# Reviewing a minibinder against the NUDIX enzyme YjhB

The target was YjhB, a bacterial ADP-ribose pyrophosphatase of the NUDIX family.

Target sequence: MTDLEKKIGEIKVGYPDCCYQVGKNWFRYRAAAIIIEDGCMLAVTNPTSPHYYSVGGGVNMNEKSEDCVVREVLEETGAAYEVDRLAVVCENLFLGKEDSLDGFNCHVLEFYYLMKSRGSKDVHSESYGWNNAKEELVWIPIEKLPETNIKPEFLKTRIPEILKNCSVLHIVNDER

Starting minibinder, 77 residues: GEEEQLRELRKLFRRLRKIKDHSPPPDTSFEEIEARAKAFKATHSIAELIAKIQAYLANGKDPEELDFLAGAAVEFL

Co-folded model of the target and the binder:
């Protein structure tokens, strides 16, 4: 393990997460990846998750979100992806219904980065999810996304637009 | 050896971080948790930390303990 590898993604606890809570109101800042290879989007699942989701995770204090998404992709897929561009800023509002978030009004600011294609679907998960369940990676054909239980909902239908148009989309996903 | 313990600790730290991504922060201040983590490093081994993290991953629910364990891992890494 190189010194550089030891420093990647390491941040002090309590300062590393861009999150806070006031009463039952919880805020978090996330970076997520839109990864397209051979007409398929990379998604994540695990046995305890009711839906598919994107590769990504919480942005740490003093971490650029572009660096965050690169780090999370490497950790979750074993593959080094480069950022193409910021594609979506999503405000994701929902009522927490499970585990430590039960009863919380959740407000998550999510930056979705389109990643440059590597020309290969060769990825492997050694990652675990929030309930310590083994994560699996799945390539979902873009045309099948509308029928797929994937969150946030914009991932079902907006990928063709994102690939075609370089403008950043601002999306409010209010599921309260 | 130590290299293997650090490699294992790094893997466990990533798992704790994924749990933290879906957890509200504890009420206890960052400074208090950091102080506890530094004190732990000063008096305990990597092996003892690995065992505590493994126990937490099996049964733990306390957000303060989660943040303490992640902080302690950072101190050793």

The site on the target included acidic helix residues E72, E75 and E76, strand residues such as C19, Q21 and R28, and loops bearing Y15, D17, L101 and W130. The binder engaged it mainly through its first helix and the following loop. All structures and outcomes here were computed, and none was measured. Each variant was built on the running best and compared with it.

## 1. D21Y

Binder D21, in helix 1, formed a salt bridge with target R28 and a hydrogen bond to the G58 backbone, while lying near acidic D17 and E72. With tyrosine there, predicted affinity fell. The ring lay against R28, R30, G57 and G58 and hydrogen-bonded to R30, which apparently did not repay the lost charge pair.

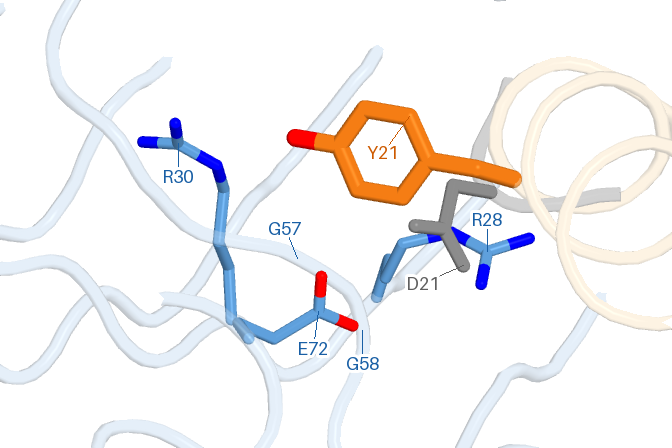
D21Y near target R28, R30, G57, G58 and E72, with the old side chain gray, the new one orange and target residues blue. The close-ups each come from a single predicted structure, whose polar contacts are dashed; only those that persist from model to model count as bonds in the text.

## 2. R10S

Binder R10, earlier in helix 1, only grazed target M1. Serine left predicted affinity essentially unchanged and made no lasting contact, suggesting that the arginine contributed little in this design. The starting design remained the running best.

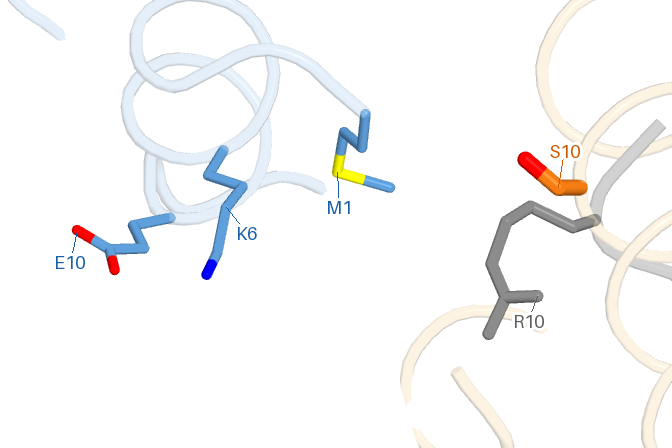
R10S with target M1, K6 and E10.

## 3. R17V and F30L

Binder R17 in helix 1 paired with target E75 despite nearby R71, and F30 in helix 2 rested against target Y15. The double mutant was expected to be a much weaker binder. It could not be placed reliably on the target, so neither contacts nor either mutation's share of the loss could be assigned.

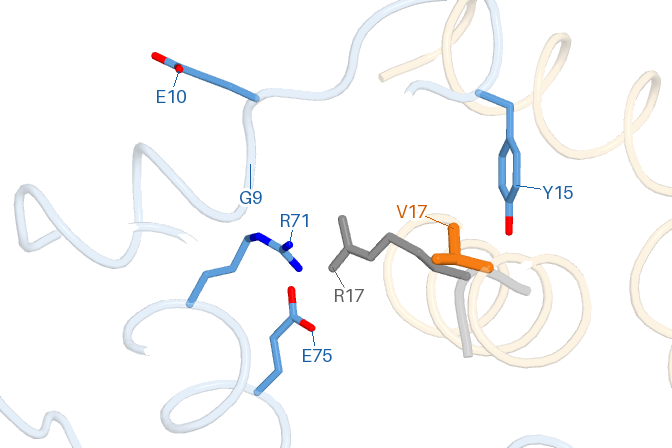
R17V with target G9, E10, Y15, R71 and E75.

## 4. G71A

Binder G71, in helix 4, lay at the edge of target V13. Predicted affinity held about steady with alanine. The added methyl reached Y15, but this small contact brought no evident benefit, and the mutation was not kept.

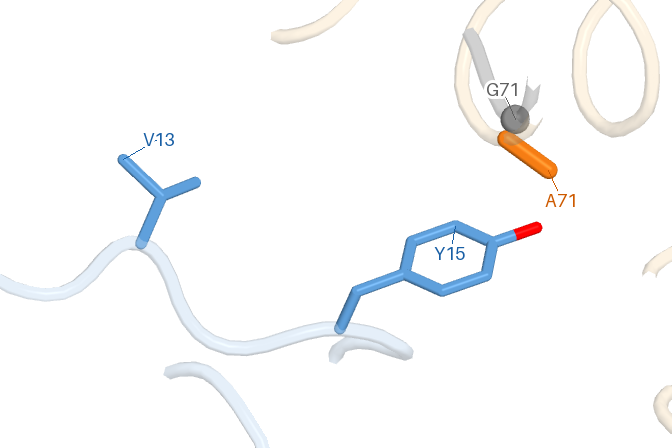
G71A with target V13 and Y15.

## 5. K20R and Q54N

Binder K20 in helix 1 made a salt bridge with target D17 and a backbone hydrogen bond to R28, while Q54 in helix 3 had no stable contact. Predicted affinity rose, and both mutations entered the running best.

R20 kept the salt bridge, leaned against D17 and hydrogen-bonded to Y15, whereas N54 stayed off the target. Elsewhere, binder K11 paired with target E126 and binder L77 reached V13. Arginine's broad guanidinium group plausibly served D17 and Y15 together, although neither mutation was tested alone.

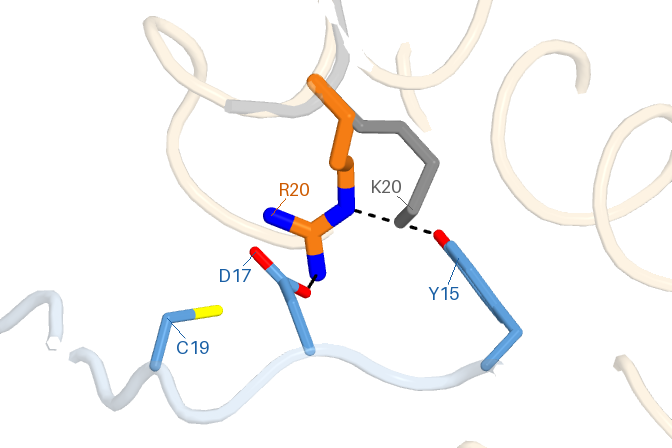
K20R with target Y15, D17 and C19.

## 6. R17A

In the running best, binder R17 lay against target Y15 and hydrogen-bonded to N60 and the G58 backbone, still near R71. Alanine lowered predicted affinity. It made no sustained contact, so arginine's reach and hydrogen bonds probably outweighed any repulsion from R71.

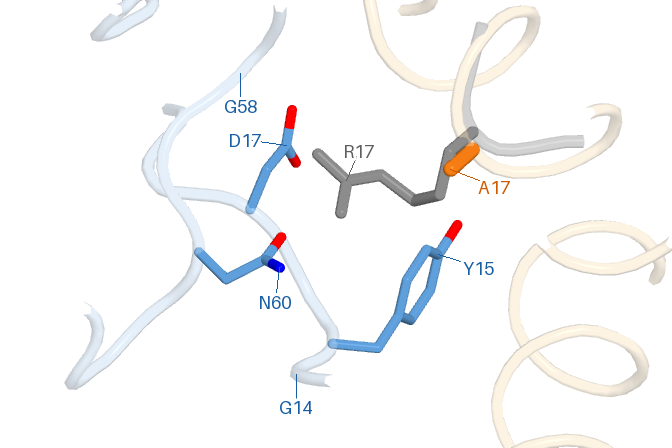
R17A with target G14, Y15, D17, G58 and N60.

## 7. R17Y and L77M

This variant replaced binder R17, the partner of target Y15, G58 and N60, along with terminal L77, which touched V13. Predicted affinity fell sharply, and no dependable bound arrangement emerged. Tyrosine may have been unable to reproduce arginine's polar contacts, but the accompanying mutation left the cause uncertain.

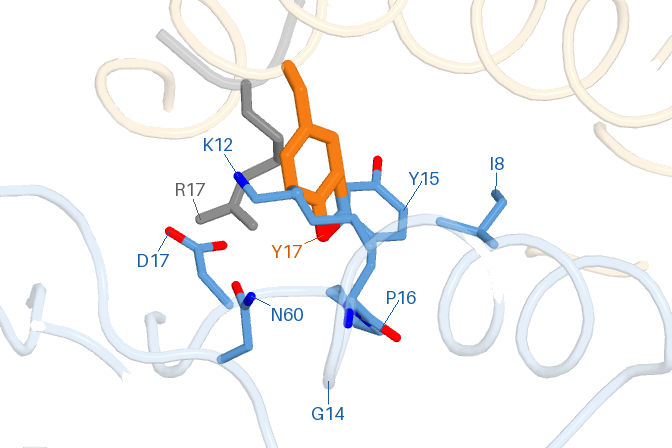
R17Y with target I8, K12, G14, Y15, P16, D17 and N60.

## 8. D67E

Binder D67, in helix 4, touched and hydrogen-bonded to target Y15. The glutamate variant was expected to be a weaker binder. E67 lost those contacts and sat near target D17, while binder R17 traded its G58 and N60 bonds for a salt bridge with E75. One extra methylene seemed to carry the carboxylate away from its partner and toward a like charge.

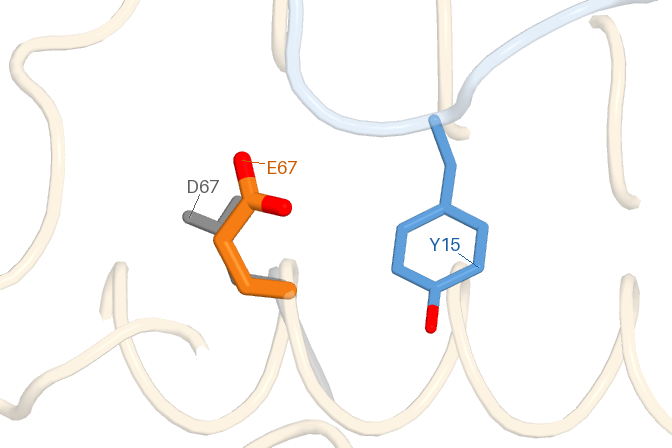
D67E with target Y15.

## 9. V74F

Binder V74, also in helix 4, brushed target V13 and Y15. Phenylalanine brought a drop in predicted affinity. Its ring met target K12, while binder L77 lost V13 and binder R17 lost its G58 bond. The extra bulk may have shifted the binder against this loop.

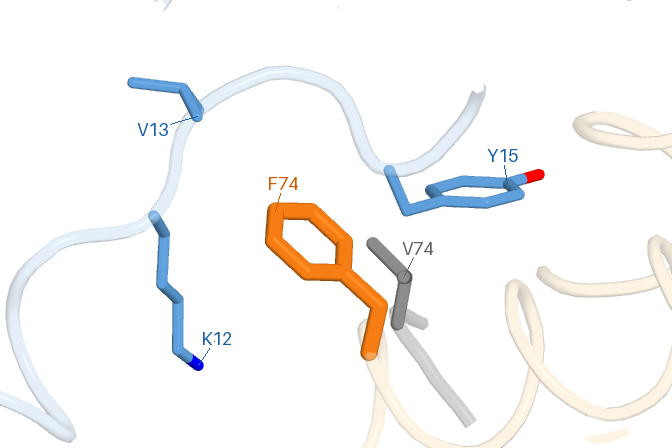
V74F with target K12, V13 and Y15.

## 10. F13N and I19V

In helix 1, binder F13 rested on target V13, and I19 made slight contact with W130. Together the mutations reduced predicted affinity. V19 still grazed W130, but N13 had no persistent partner, and binder R17 lost its G58 and N60 bonds. Removing the hydrophobic ring was the likelier cause, though it was not isolated.

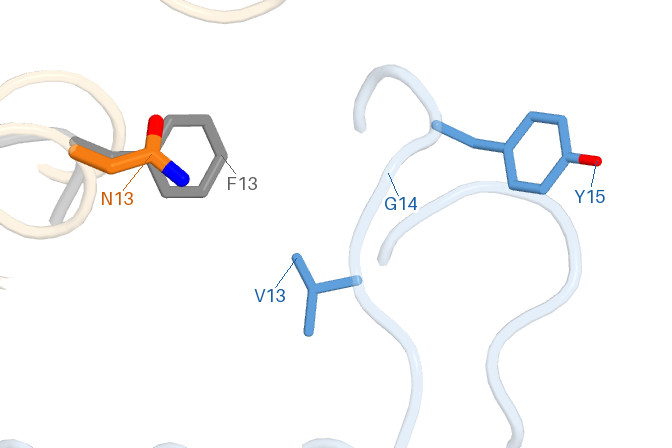
F13N with target V13, G14 and Y15.

## 11. S23N and P24L

In the loop after helix 1, binder S23 hydrogen-bonded to target S100, and P24 sat against S100 and F104. This variant was expected to bind more weakly. N23 kept the hydrogen bond, and L24 additionally reached Q21, W26 and L101, so the local contacts did not explain the loss. Proline's rigidity may have mattered, but so might the serine.

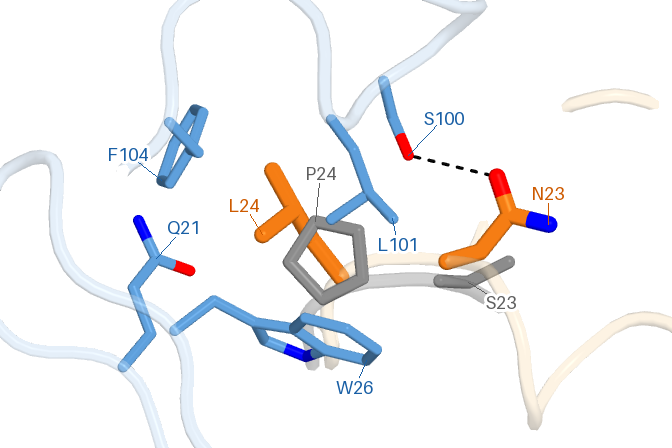
P24L and S23N with target Q21, W26, S100, L101 and F104.

## 12. R17F

Phenylalanine alone replaced binder R17, which contacted target Y15, G58 and N60. Predicted affinity fell steeply, and the complex could not be modelled with confidence. Every replacement here had removed a long, charged hydrogen-bond donor. Since alanine cost less, a rigid ring probably added a poor fit to that loss.

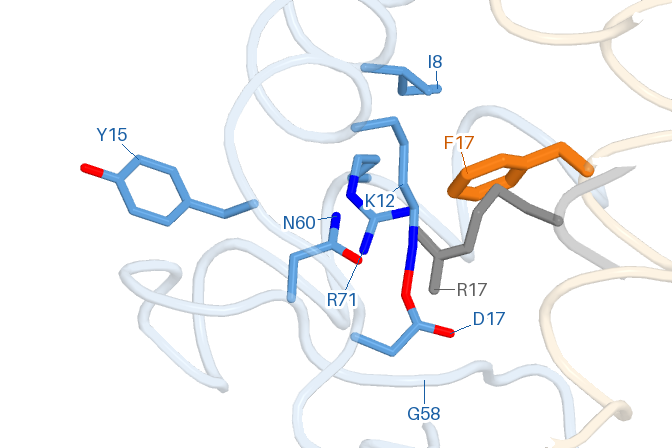
R17F with target I8, K12, Y15, D17, G58, N60 and R71.

## 13. R20G and L77M

Binder R20 engaged target D17 and Y15, and L77 touched V13. A fall in predicted affinity followed their replacement. G20 offered only a backbone hydrogen bond to R28, and M77 left the target. Losing the salt bridge and placing glycine in a helix were both plausible costs, inseparable here from L77M. This complex could still be modelled, pointing toward R17Y as the main trouble in variant 7.

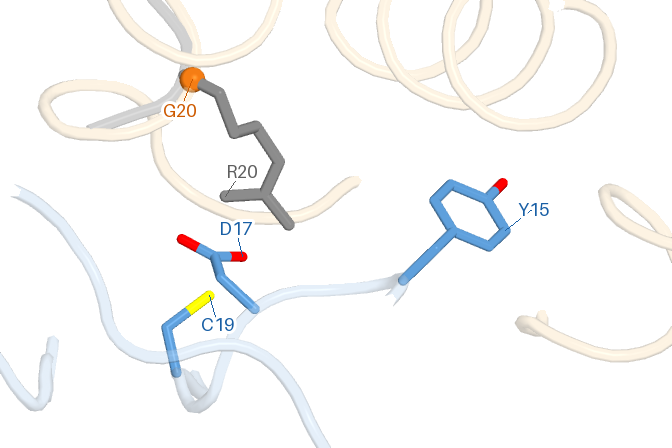
R20G with target Y15, D17 and C19.

## 14. K18H

Binder K18, in helix 1, paired with target E76, hydrogen-bonded to the G56 backbone and lay along Y128 and G129. Histidine was expected to give a weaker binder. It hydrogen-bonded to S127 and the Y128 backbone but lost E76 and G56. Being shorter and mostly neutral, it probably served this acidic pocket poorly.

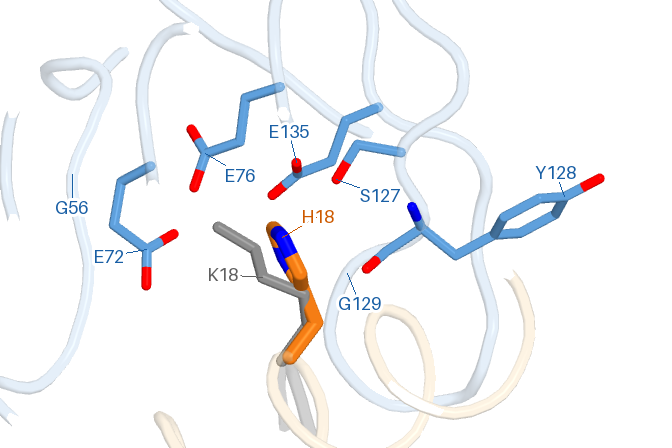
K18H with target G56, E72, E76, S127, Y128, G129 and E135.

## 15. F30Y

Binder F30, in helix 2, now rested against target P16. Tyrosine raised predicted affinity and joined the running best. Y30 contacted both Y15 and P16, while binder R20 also settled against Y15 and binder P24 regained L101. No hydrogen bond appeared for the hydroxyl, so better seating of the ring was the likelier explanation.

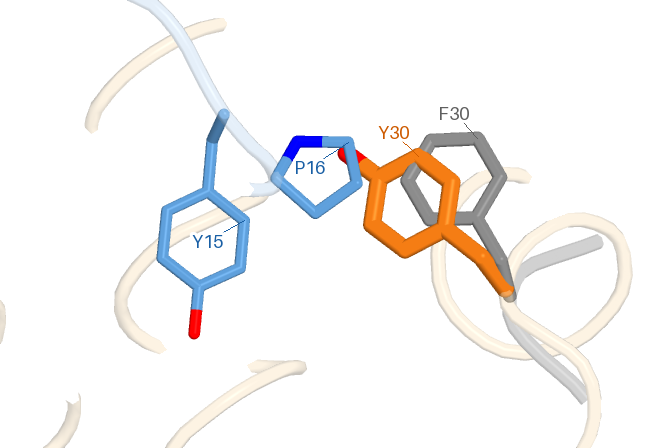
F30Y with target Y15 and P16.

## 16. H22R and Y30D

Binder H22, at the end of helix 1, lay against target L101 and W130, while Y30 covered Y15 and P16. Predicted affinity declined with this pair. R22 retained both partners, but D30 only skimmed P16. Trading an aromatic ring for a small acid probably accounted for the decline, although H22R could have contributed.

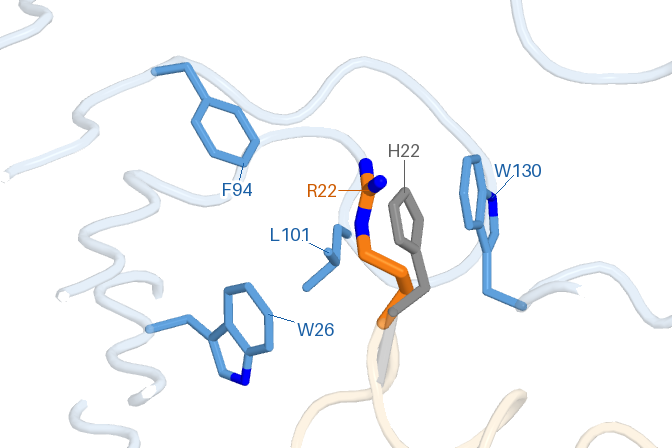
H22R with target W26, F94, L101 and W130.

## 17. P25L

Binder P25, in the loop after helix 1, touched target C19 and Q21. The leucine variant was expected to be a much stronger binder and became the running best.

L25 lay along C19, Y20 and Q21 and formed a backbone hydrogen bond to Q21. Binder S23 and H22 gained backbone bonds to W26 and S100, respectively, and K18 paired with E72, though R20 lost its hydrogen bond to Y15. Unlike proline, leucine has a backbone NH, which together with its larger hydrophobic side chain probably helped the loop settle against the target's strands.

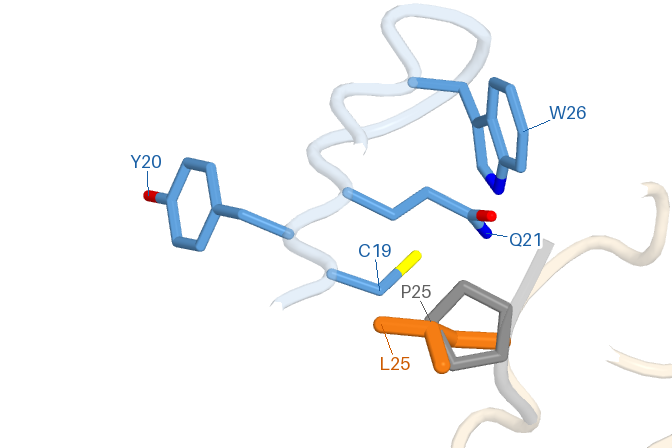
P25L with target C19, Y20, Q21 and W26.

## The resulting design and the target's preferences

The best design overall carried K20R, P25L, F30Y and Q54N. Its interface was modelled with confidence, and its predicted affinity was far above that of the start.

Final sequence: GEEEQLRELRKLFRRLRKIRDHSPLPDTSYEEIEARAKAFKATHSIAELIAKINAYLANGKDPEELDFLAGAAVEFL

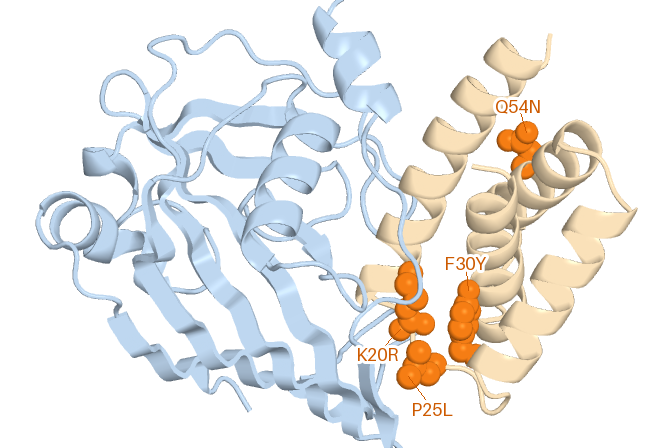
The whole final complex, with the target pale blue, the binder pale orange and side chains that differ from the start as orange spheres.

The predictions favored a first helix carrying precisely placed charges: binder R17 toward target G58 and N60, K18 toward E72 and E76, R20 toward D17, and D21 toward R28. In the following loop, they favored leucine at 25, with its backbone free to bond to target Q21. Around target V13, Y15 and P16, they favored tyrosine at binder position 30, the short acid D67 and a modest side chain at 74. Support for keeping binder F13, S23 and P24 came only from paired mutations.

The predictions argued against replacing binder R17, especially with an aromatic ring, and against removing the other anchoring charges, lengthening D67 or enlarging V74 to phenylalanine. Extra contacts alone did not ensure higher predicted affinity, particularly when they displaced a salt bridge or hydrogen bond.